The starting design, a 79-residue minibinder, sat with its two strands paired to strands of its target, the Daunorubicin resistance ATP-binding protein DrrA1-3-like C-terminal domain-containing protein from Actinomycetota. Its first strand followed the target's N-terminus, its second ran between target strands, and two helices covered the shared sheet. All structures and outcomes here are a structural model's predictions, plausible but never measured.

Target sequence: MLFLDEPTTGLDPRSRLGMWDVISELVAAGSTLLLTTQYLEEADHLASRIAVIDHGKVIALGTSDDLKNQVGGERLELTVSTPADIDSARSALSSLASGEISVDEPARRLTVPVTGGASALMESLRRLDAEAVKVLDVGLRRPSLDDVFLTLTGHAAEEEKAS

Starting design, the first baseline: QKVRFEQLGPGSSALDVDLDFPPEIIVIYQANPRPHPRRLRGMRDFIQFMLDIFEEQDNPDYAEIIERYRRALEVIDAQ

Backbone model:
């Protein structure tokens, strides 16, 4: 059994991918690995099982797919053209959301948990157009591990904390 | 195997313990203020710290991970 503490810390993205191949080869050779990381993409790519630790507590345990399926649904991601439109966009989409809308204010990006796939996308664009909110980018995706983390903690995208 | 460990990134550490568990990758994602490693005296202390976190939760789903950590500490302490 191998214990690896942040094995890709300080590597550039290309070197990290190469290291992931090395780690995967160790498991293929019959090793069991216990690996720590601060990178959710690393956890998503490598893990058989993921334990999510937040403020000294385990808040989730399972496969990447298990965790994503427990959260369920889809994520509607959209970028508005101006920061001033964020509140209007959030309000217009609130009744479409199957859970809390998260906002990345520096990126002007809203992440809306939805069900109904393409119908939800089309309805969102119709509502934002009715409010004269210009959308620069829109897409549907499956839940990420970031979405799992935010759902389990009830927090939006991490903002600089005042406290 | 040794050569591959030398390819790990800066500040990374590894410990190999011979345990009879099925091969897999268990990833520990630490999201918010992580335990500061300066108070830990290497991998043994880190494993004990992680074990303490899992044991405080009293969740039956963690029983296998708790067993792995306990067994790892027993092997380390026997050396």
């Amino acid at each position: 059994m191998l214990f690896l503490d942040e094995p890709t810390t300080g590597l550039d993205p290309r070197s990290r991918l190469g290291m992931w191949d090395v780690i995967s080869e160790l498991v293929a050779a019959g090793s069991t690995l216990l690996l720590t990381t601060q990178y959710l993409e690393e956890a998503d790519h490598l893990a058989s099982r993921i334990a999510v630790i937040d403020h000294g507590k385990v808040i989730a345990l399972g496969t990447s797919d298990d965790l994503k399926n427990q959260v369920g649904g889809e994520r509607l991601e959209l970028t508005v053209s101006t920061p001033a439109d964020i509140d209007s966009a959030r309000s217009a989409l609130s009744s479409l959301a199957s859970g809390e809308i998260s906002v990345d204010e520096p990126a002007r990006r809203l992440t809306v948990p939805v069900t109904g796939g393409a119908s939800a996308l089309m309805e969102s664009l119709r509502r934002l157009d009715a409010e004269a909110v210009k959308v620069l980018d829109v897409g549907l995706r499956r839940p990420s591990l970031d979405d799992v983390f935010l759902t389990l903690t009830g927090h939006a995208a991490e903002e600089e904390k005042a406290s | 195997q040794k050569v591959r460990f030398e390819q790990l990134g800066p500040g990374s550490s590894a410990l190999d313990v011979d345990l009879d568990f099925p091969p897999e990758i268990i990833v520990i994602y630490q999201a918010n203020p992580r335990p500061h490693p300066r108070r830990l005296r290497g991998m043994r202390d880190f494993i004990q710290f992680m074990l303490d976190i899992f044991e405080e939760q009293d969740n039956p789903d963690y029983a296998e991970i708790i067993e792995r950590y306990r067994r790892a500490l027993e092997v380390i302490d026997a050396q």

## Mutant 1: P23I/E24S/Q57W

Binder Pro23 touched target Gly30, Glu24 formed a salt bridge with target Arg49, and Gln57 lay against target Lys57 and Val58. With these mutations, the target was predicted to be engaged far worse than by the baseline. No reliable pose emerged, leaving the cause unresolved.

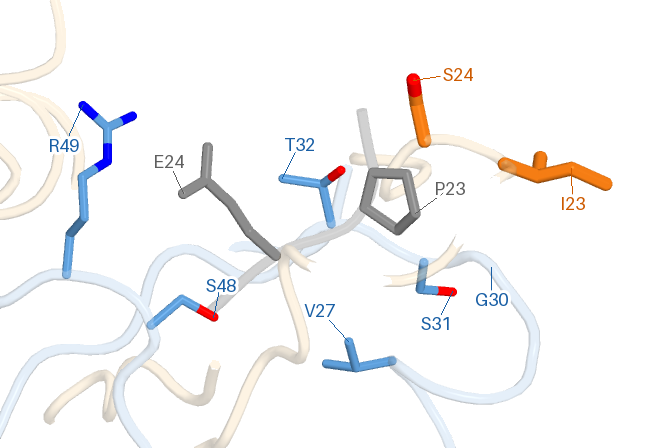
E24S and P23I overlaid on the earlier pose (old side chains gray, new orange), with target Val27, Gly30, Ser48 and Arg49 in blue. In every panel, a dashed line is a polar contact in that particular model; some don't hold up in repeat predictions, and the text doesn't count them.

## Mutant 2: E24M/A31V/Y62R

Binder Glu24 paired with target Arg49, loop residue Ala31 touched target Phe149, and helical Tyr62 met target Val58 and Leu61. The modelled mutant underperformed the baseline. Its placement was uncertain, and no single mutation could be blamed.

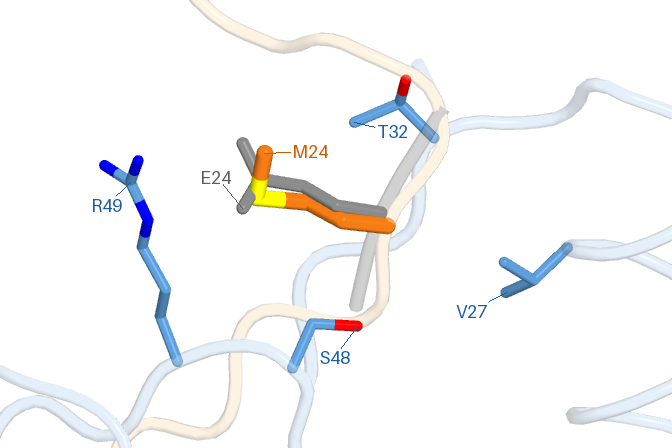
E24M near target Val27, Thr32, Ser48 and Arg49.

## Mutant 3: I25L/I26N/I53V

On the binder's second strand, Ile25 nestled among target Val27, Leu33, Leu46 and Ala47, while Ile26 touched target Leu34. Binder Ile53 met target Gly56 and Lys57. The computed verdict was an impaired binder. There was no dependable pose, though polar asparagine may have suited its hydrophobic surroundings poorly.

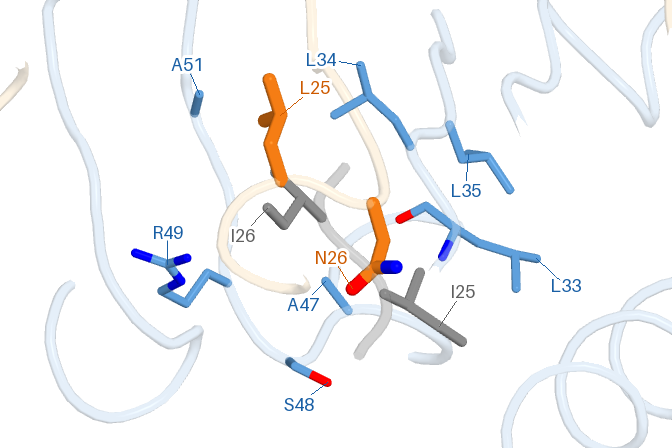
I25L and I26N overlaid on the earlier pose, near target Leu33, Leu34 and Ala47.

## Mutant 4: L15P

Leu15, in the binder's first strand, met target Phe3 through both side chain and backbone. In silico, L15P was expected to lower affinity. The model could not place it securely, but proline lacks an amide hydrogen and probably disturbed strand pairing.

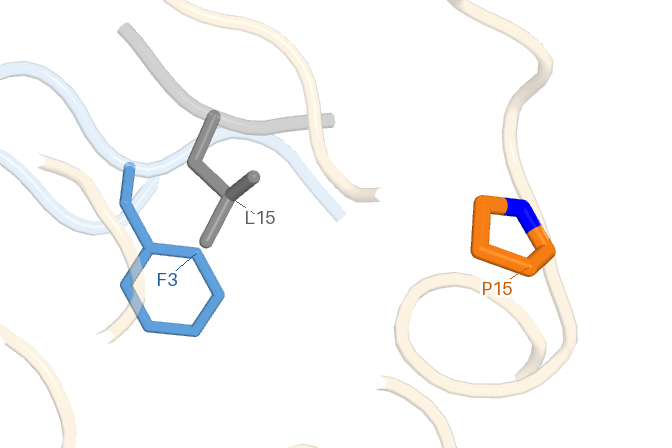
L15P overlaid on the earlier pose beside target Phe3.

## Mutant 5: Q30F

Gln30, ending the binder's second strand, made only backbone hydrogen bonding with target Thr37. The prediction for Q30F was enhanced binding, and it became the baseline. Phenylalanine kept the pairing and reached target Thr36 and Ile53, probably covering nonpolar surface that glutamine had left unused. Hydrogen bonds from the binder's helices to target Val58 were lost.

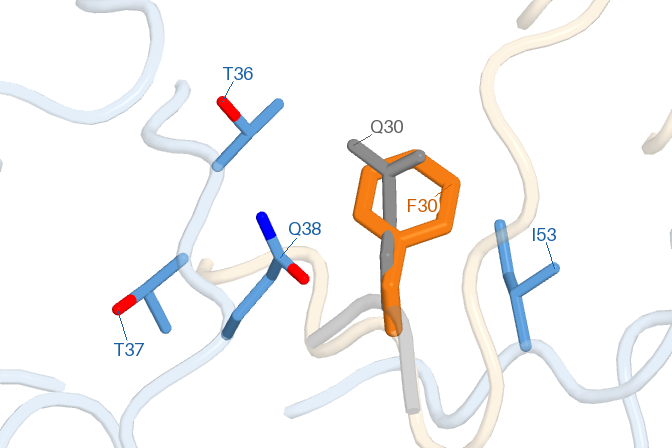
Q30F among target Thr36, Thr37, Gln38 and Ile53.

## Mutant 6: I25P

Binder Ile25 rested against target Val27, Leu33 and Leu46, its backbone bonded to target Ser48 and Arg49. With I25P, predicted engagement was far worse than the baseline's. No trustworthy pose resulted; proline plausibly disrupted both pairing and hydrophobic packing.

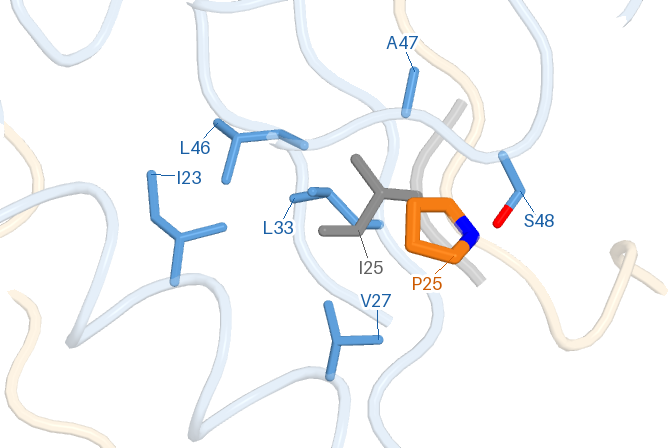
I25P near target Ile23, Val27, Leu33 and Leu46.

## Mutant 7: Y29L/R41K/R68M

Tyr29, in the binder's second strand, touched target Thr37 through Leu40, Val52 and Phe149. Binder Arg41, in a loop, had no lasting contact, while helical Arg68 touched target Met1 and lay near target Arg49. In the model, this mutant far outperformed the baseline, and all three mutations were carried forward.

Leu29 kept most of tyrosine's contacts, Lys41 stayed unengaged, and Met68 packed against target Met1, Phe3 and Leu34. Trading repulsion between arginines for hydrophobic packing is a plausible explanation, but no mutation was tested alone.

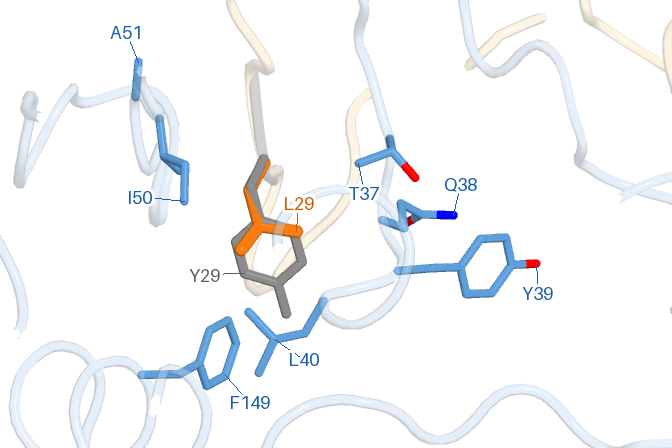
Y29L beside target Thr37, Gln38, Tyr39, Leu40 and Phe149.

## Mutant 8: V17L

Val17, in the binder's first strand, paired with target Met1 and touched target Phe3. The modelled verdict was an equivalent binder, so the baseline stood. Leucine made the same contacts, apparently gaining nothing from its extra carbon.

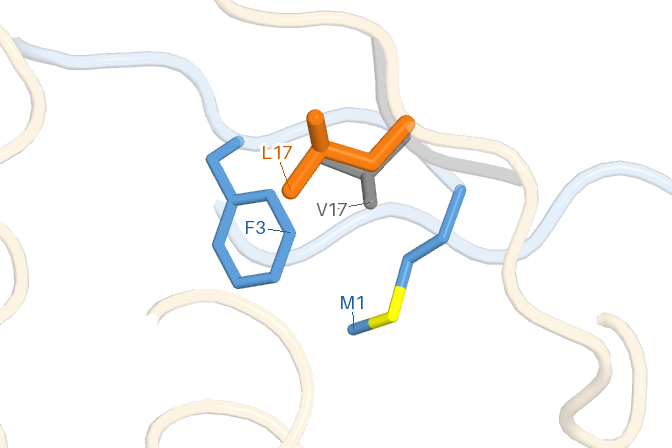
V17L beside target Met1 and Phe3.

## Mutant 9: S12T/L15I/E24M

Binder Ser12 hydrogen-bonded to target Glu6 and touched target Pro7, Leu15 paired with target Phe3, and Glu24 bridged to target Arg49. Computed affinity was essentially unaltered, and the mutations were not kept. Thr12 lost the hydrogen bond, Ile15 added packing against target Phe3, and Met24 lay along target Ser48 and Arg49. The salt bridge therefore seemed dispensable, although new packing may have compensated.

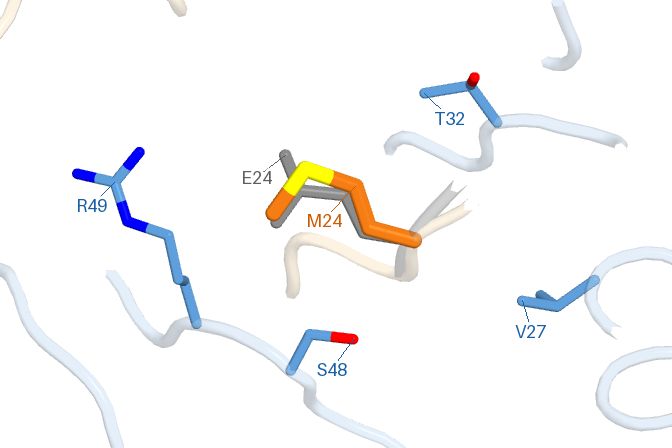
E24M beside target Ser48 and Arg49.

## Mutant 10: F30M

Binder Phe30 covered target Thr36 and Ile53. F30M was predicted to do little to binding, so phenylalanine stayed. Methionine covered the same residues, suggesting that hydrophobic reach mattered more than an aromatic ring.

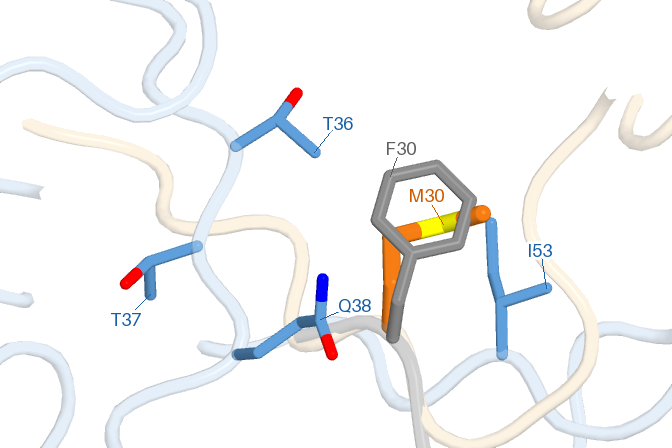
F30M beside target Thr36 and Ile53.

## Mutant 11: F21W

Phe21, in the loop between the binder's strands, touched target Met1 and Thr32. With F21W, the target was predicted to be engaged about as well as by the baseline, which was retained. The larger ring found no new partners, which may explain the tie.

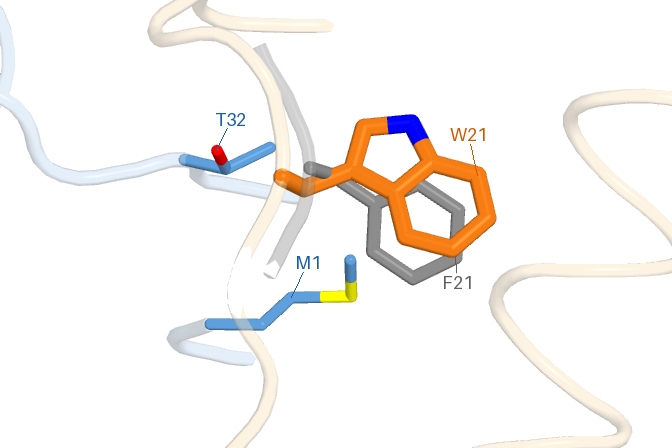
F21W beside target Met1 and Thr32.

## Mutant 12: F5Y/I26L/A31Q

Binder Phe5 touched target Leu2, Ile26 met target Leu34 and Arg49, and Ala31 lay against target Asp54 and Phe149. The modelled mutant roughly matched the baseline and was set aside. Tyr5 lost steady contact, binder Leu26 preserved isoleucine's packing, and Gln31 hydrogen-bonded to the backbone of target Glu158. Small gains and losses may have cancelled.

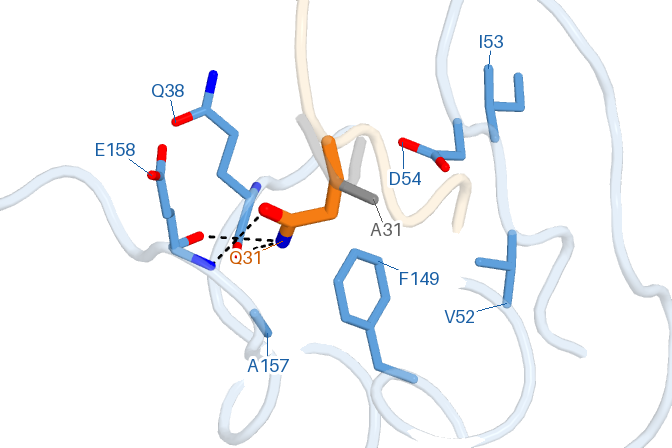
A31Q near target Ile53, Asp54, Phe149 and Glu158.

## Mutant 13: F5I/L8R/E24D

In the binder's opening loop, Phe5 touched target Leu2 and Leu8 met target Pro7 and Met19; farther along, Glu24 paired with target Arg49. The predicted verdict was an equivalent binder, leaving the baseline unchanged. Ile5 had no lasting contact and Arg8 only grazed target Met19, while Asp24 kept the salt bridge and added hydrogen bonding to target Ser31 and Ser48. Either the loop packing mattered little or its loss was offset.

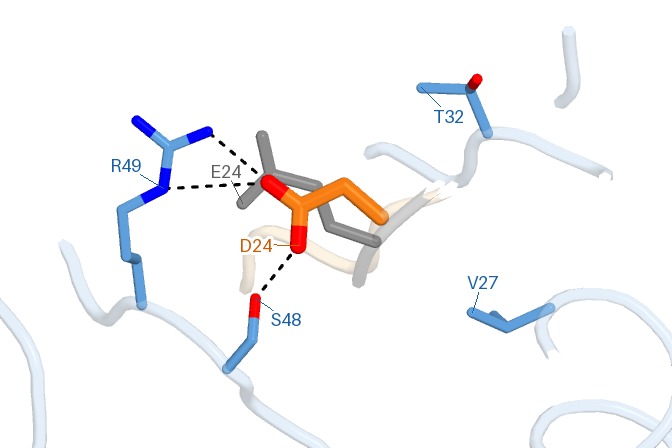
E24D near target Thr32, Ser48 and Arg49.

## Mutant 14: E64S

Glu64, on the binder's second helix, formed a salt bridge with target Arg49. In silico, E64S left affinity about the same and was not adopted. Serine hydrogen-bonded to that arginine, so a neutral polar partner appeared sufficient.

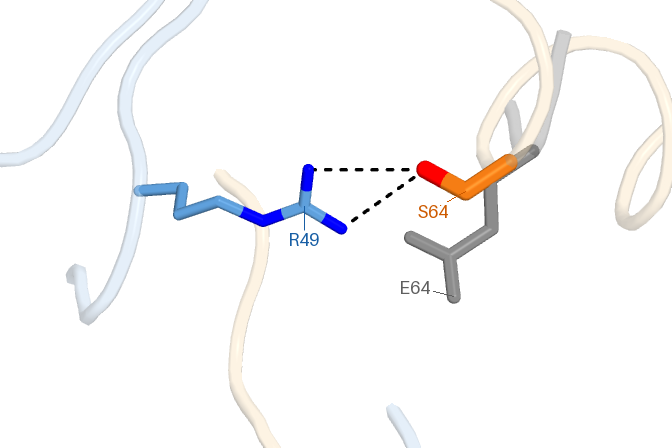
E64S beside target Arg49.

## Mutant 15: L29G

Binder Leu29 touched target Thr37 through Leu40 and Phe149. The prediction for L29G was no real change in binding, and leucine stayed. Glycine lost that packing but kept backbone bonds to target Ala51 and Ile53, while binder Asn32 gained hydrogen bonds to target Gln38 and His55. The backbone may have mattered more here than the side chain.

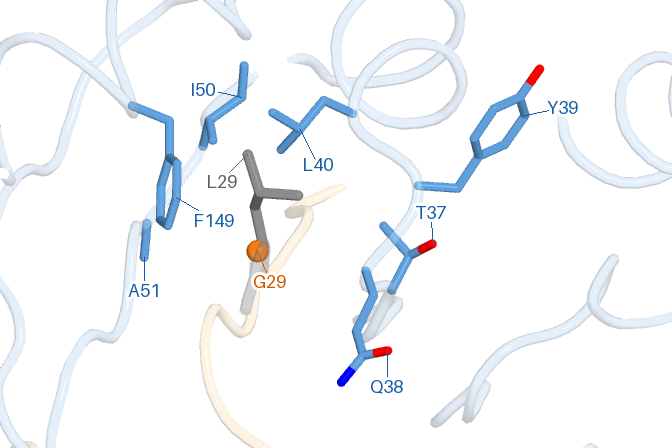
L29G near target Tyr39, Leu40, Ala51 and Phe149.

## Mutant 16: L15F

Binder Leu15 paired with the backbone of target Phe3. With L15F, modelled engagement was about equal to the baseline's, and the mutation was dropped. The ring packed against target Phe3, but binder Leu19, Met43 and Ile47 lost their contacts with it, suggesting an exchange of packing without net gain.

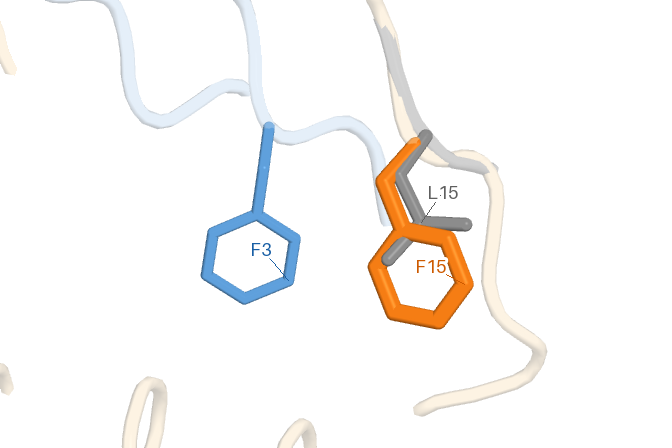
L15F beside target Phe3.

## Mutant 17: E24M/I26A/I28A

Along the binder's second strand, Glu24 bridged to target Arg49, Ile26 touched target Leu34 and Arg49, and Ile28 met target Leu34, Thr36 and Ile53. This mutant was predicted to underperform the baseline. Backbone pairing survived and Met24 lay against target Arg49, but the alanines retained packing only with target Thr36. Since E24M was tolerated in mutant 9, lost isoleucine bulk was the likelier cause.

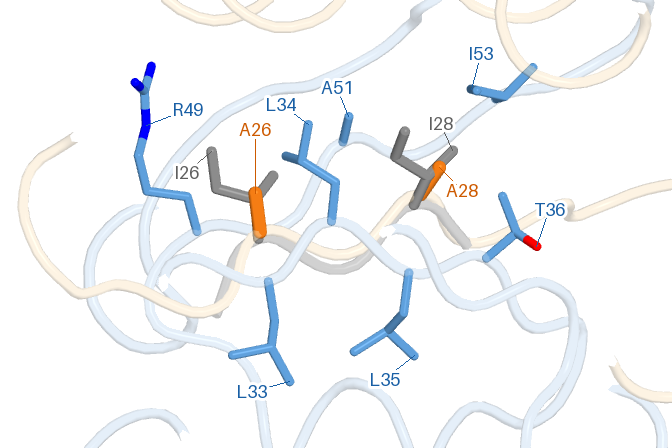
I28A and I26A near target Leu34, Thr36, Arg49 and Ile53.

## What the target wants

The best design was mutant 7, carrying Y29L/Q30F/R41K/R68M and predicted to bind far better than the start.

Final sequence: QKVRFEQLGPGSSALDVDLDFPPEIIVILFANPRPHPRRLKGMRDFIQFMLDIFEEQDNPDYAEIIEMYRRALEVIDAQ

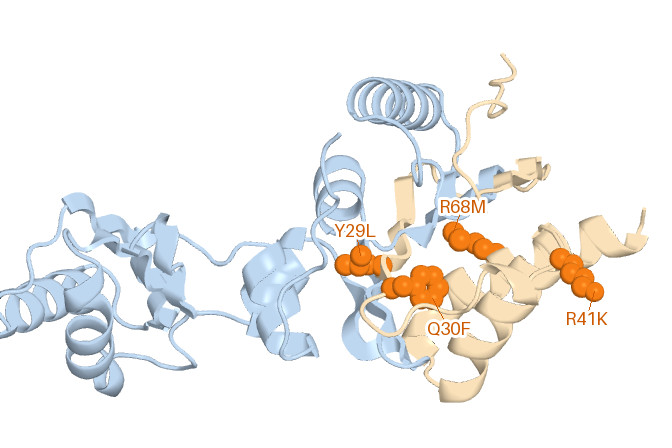
The final complex, with the target pale blue, the binder pale orange and side chains that differ from the start as orange spheres.

The predictions favored a binder that completed the target's sheet, with intact backbone pairing at binder positions 13 to 17 and 24 to 31. They favored keeping sizeable aliphatic side chains at 25, 26 and 28, and placing phenylalanine or methionine at 30 to cover target Thr36 and Ile53. Leucine at 29, lysine at 41 and methionine at 68 were favored as a group, with an uncharged, hydrophobic residue near target Met1, Phe3 and Leu34 the most plausible contributor.

Binder positions 15, 17 and 21 accepted other hydrophobic residues, 29 tolerated glycine, and either salt bridge to target Arg49 could be replaced. The predictions argued against proline in either strand and, less directly, against small or polar residues at 26, trimming 28, and positive charge at 68.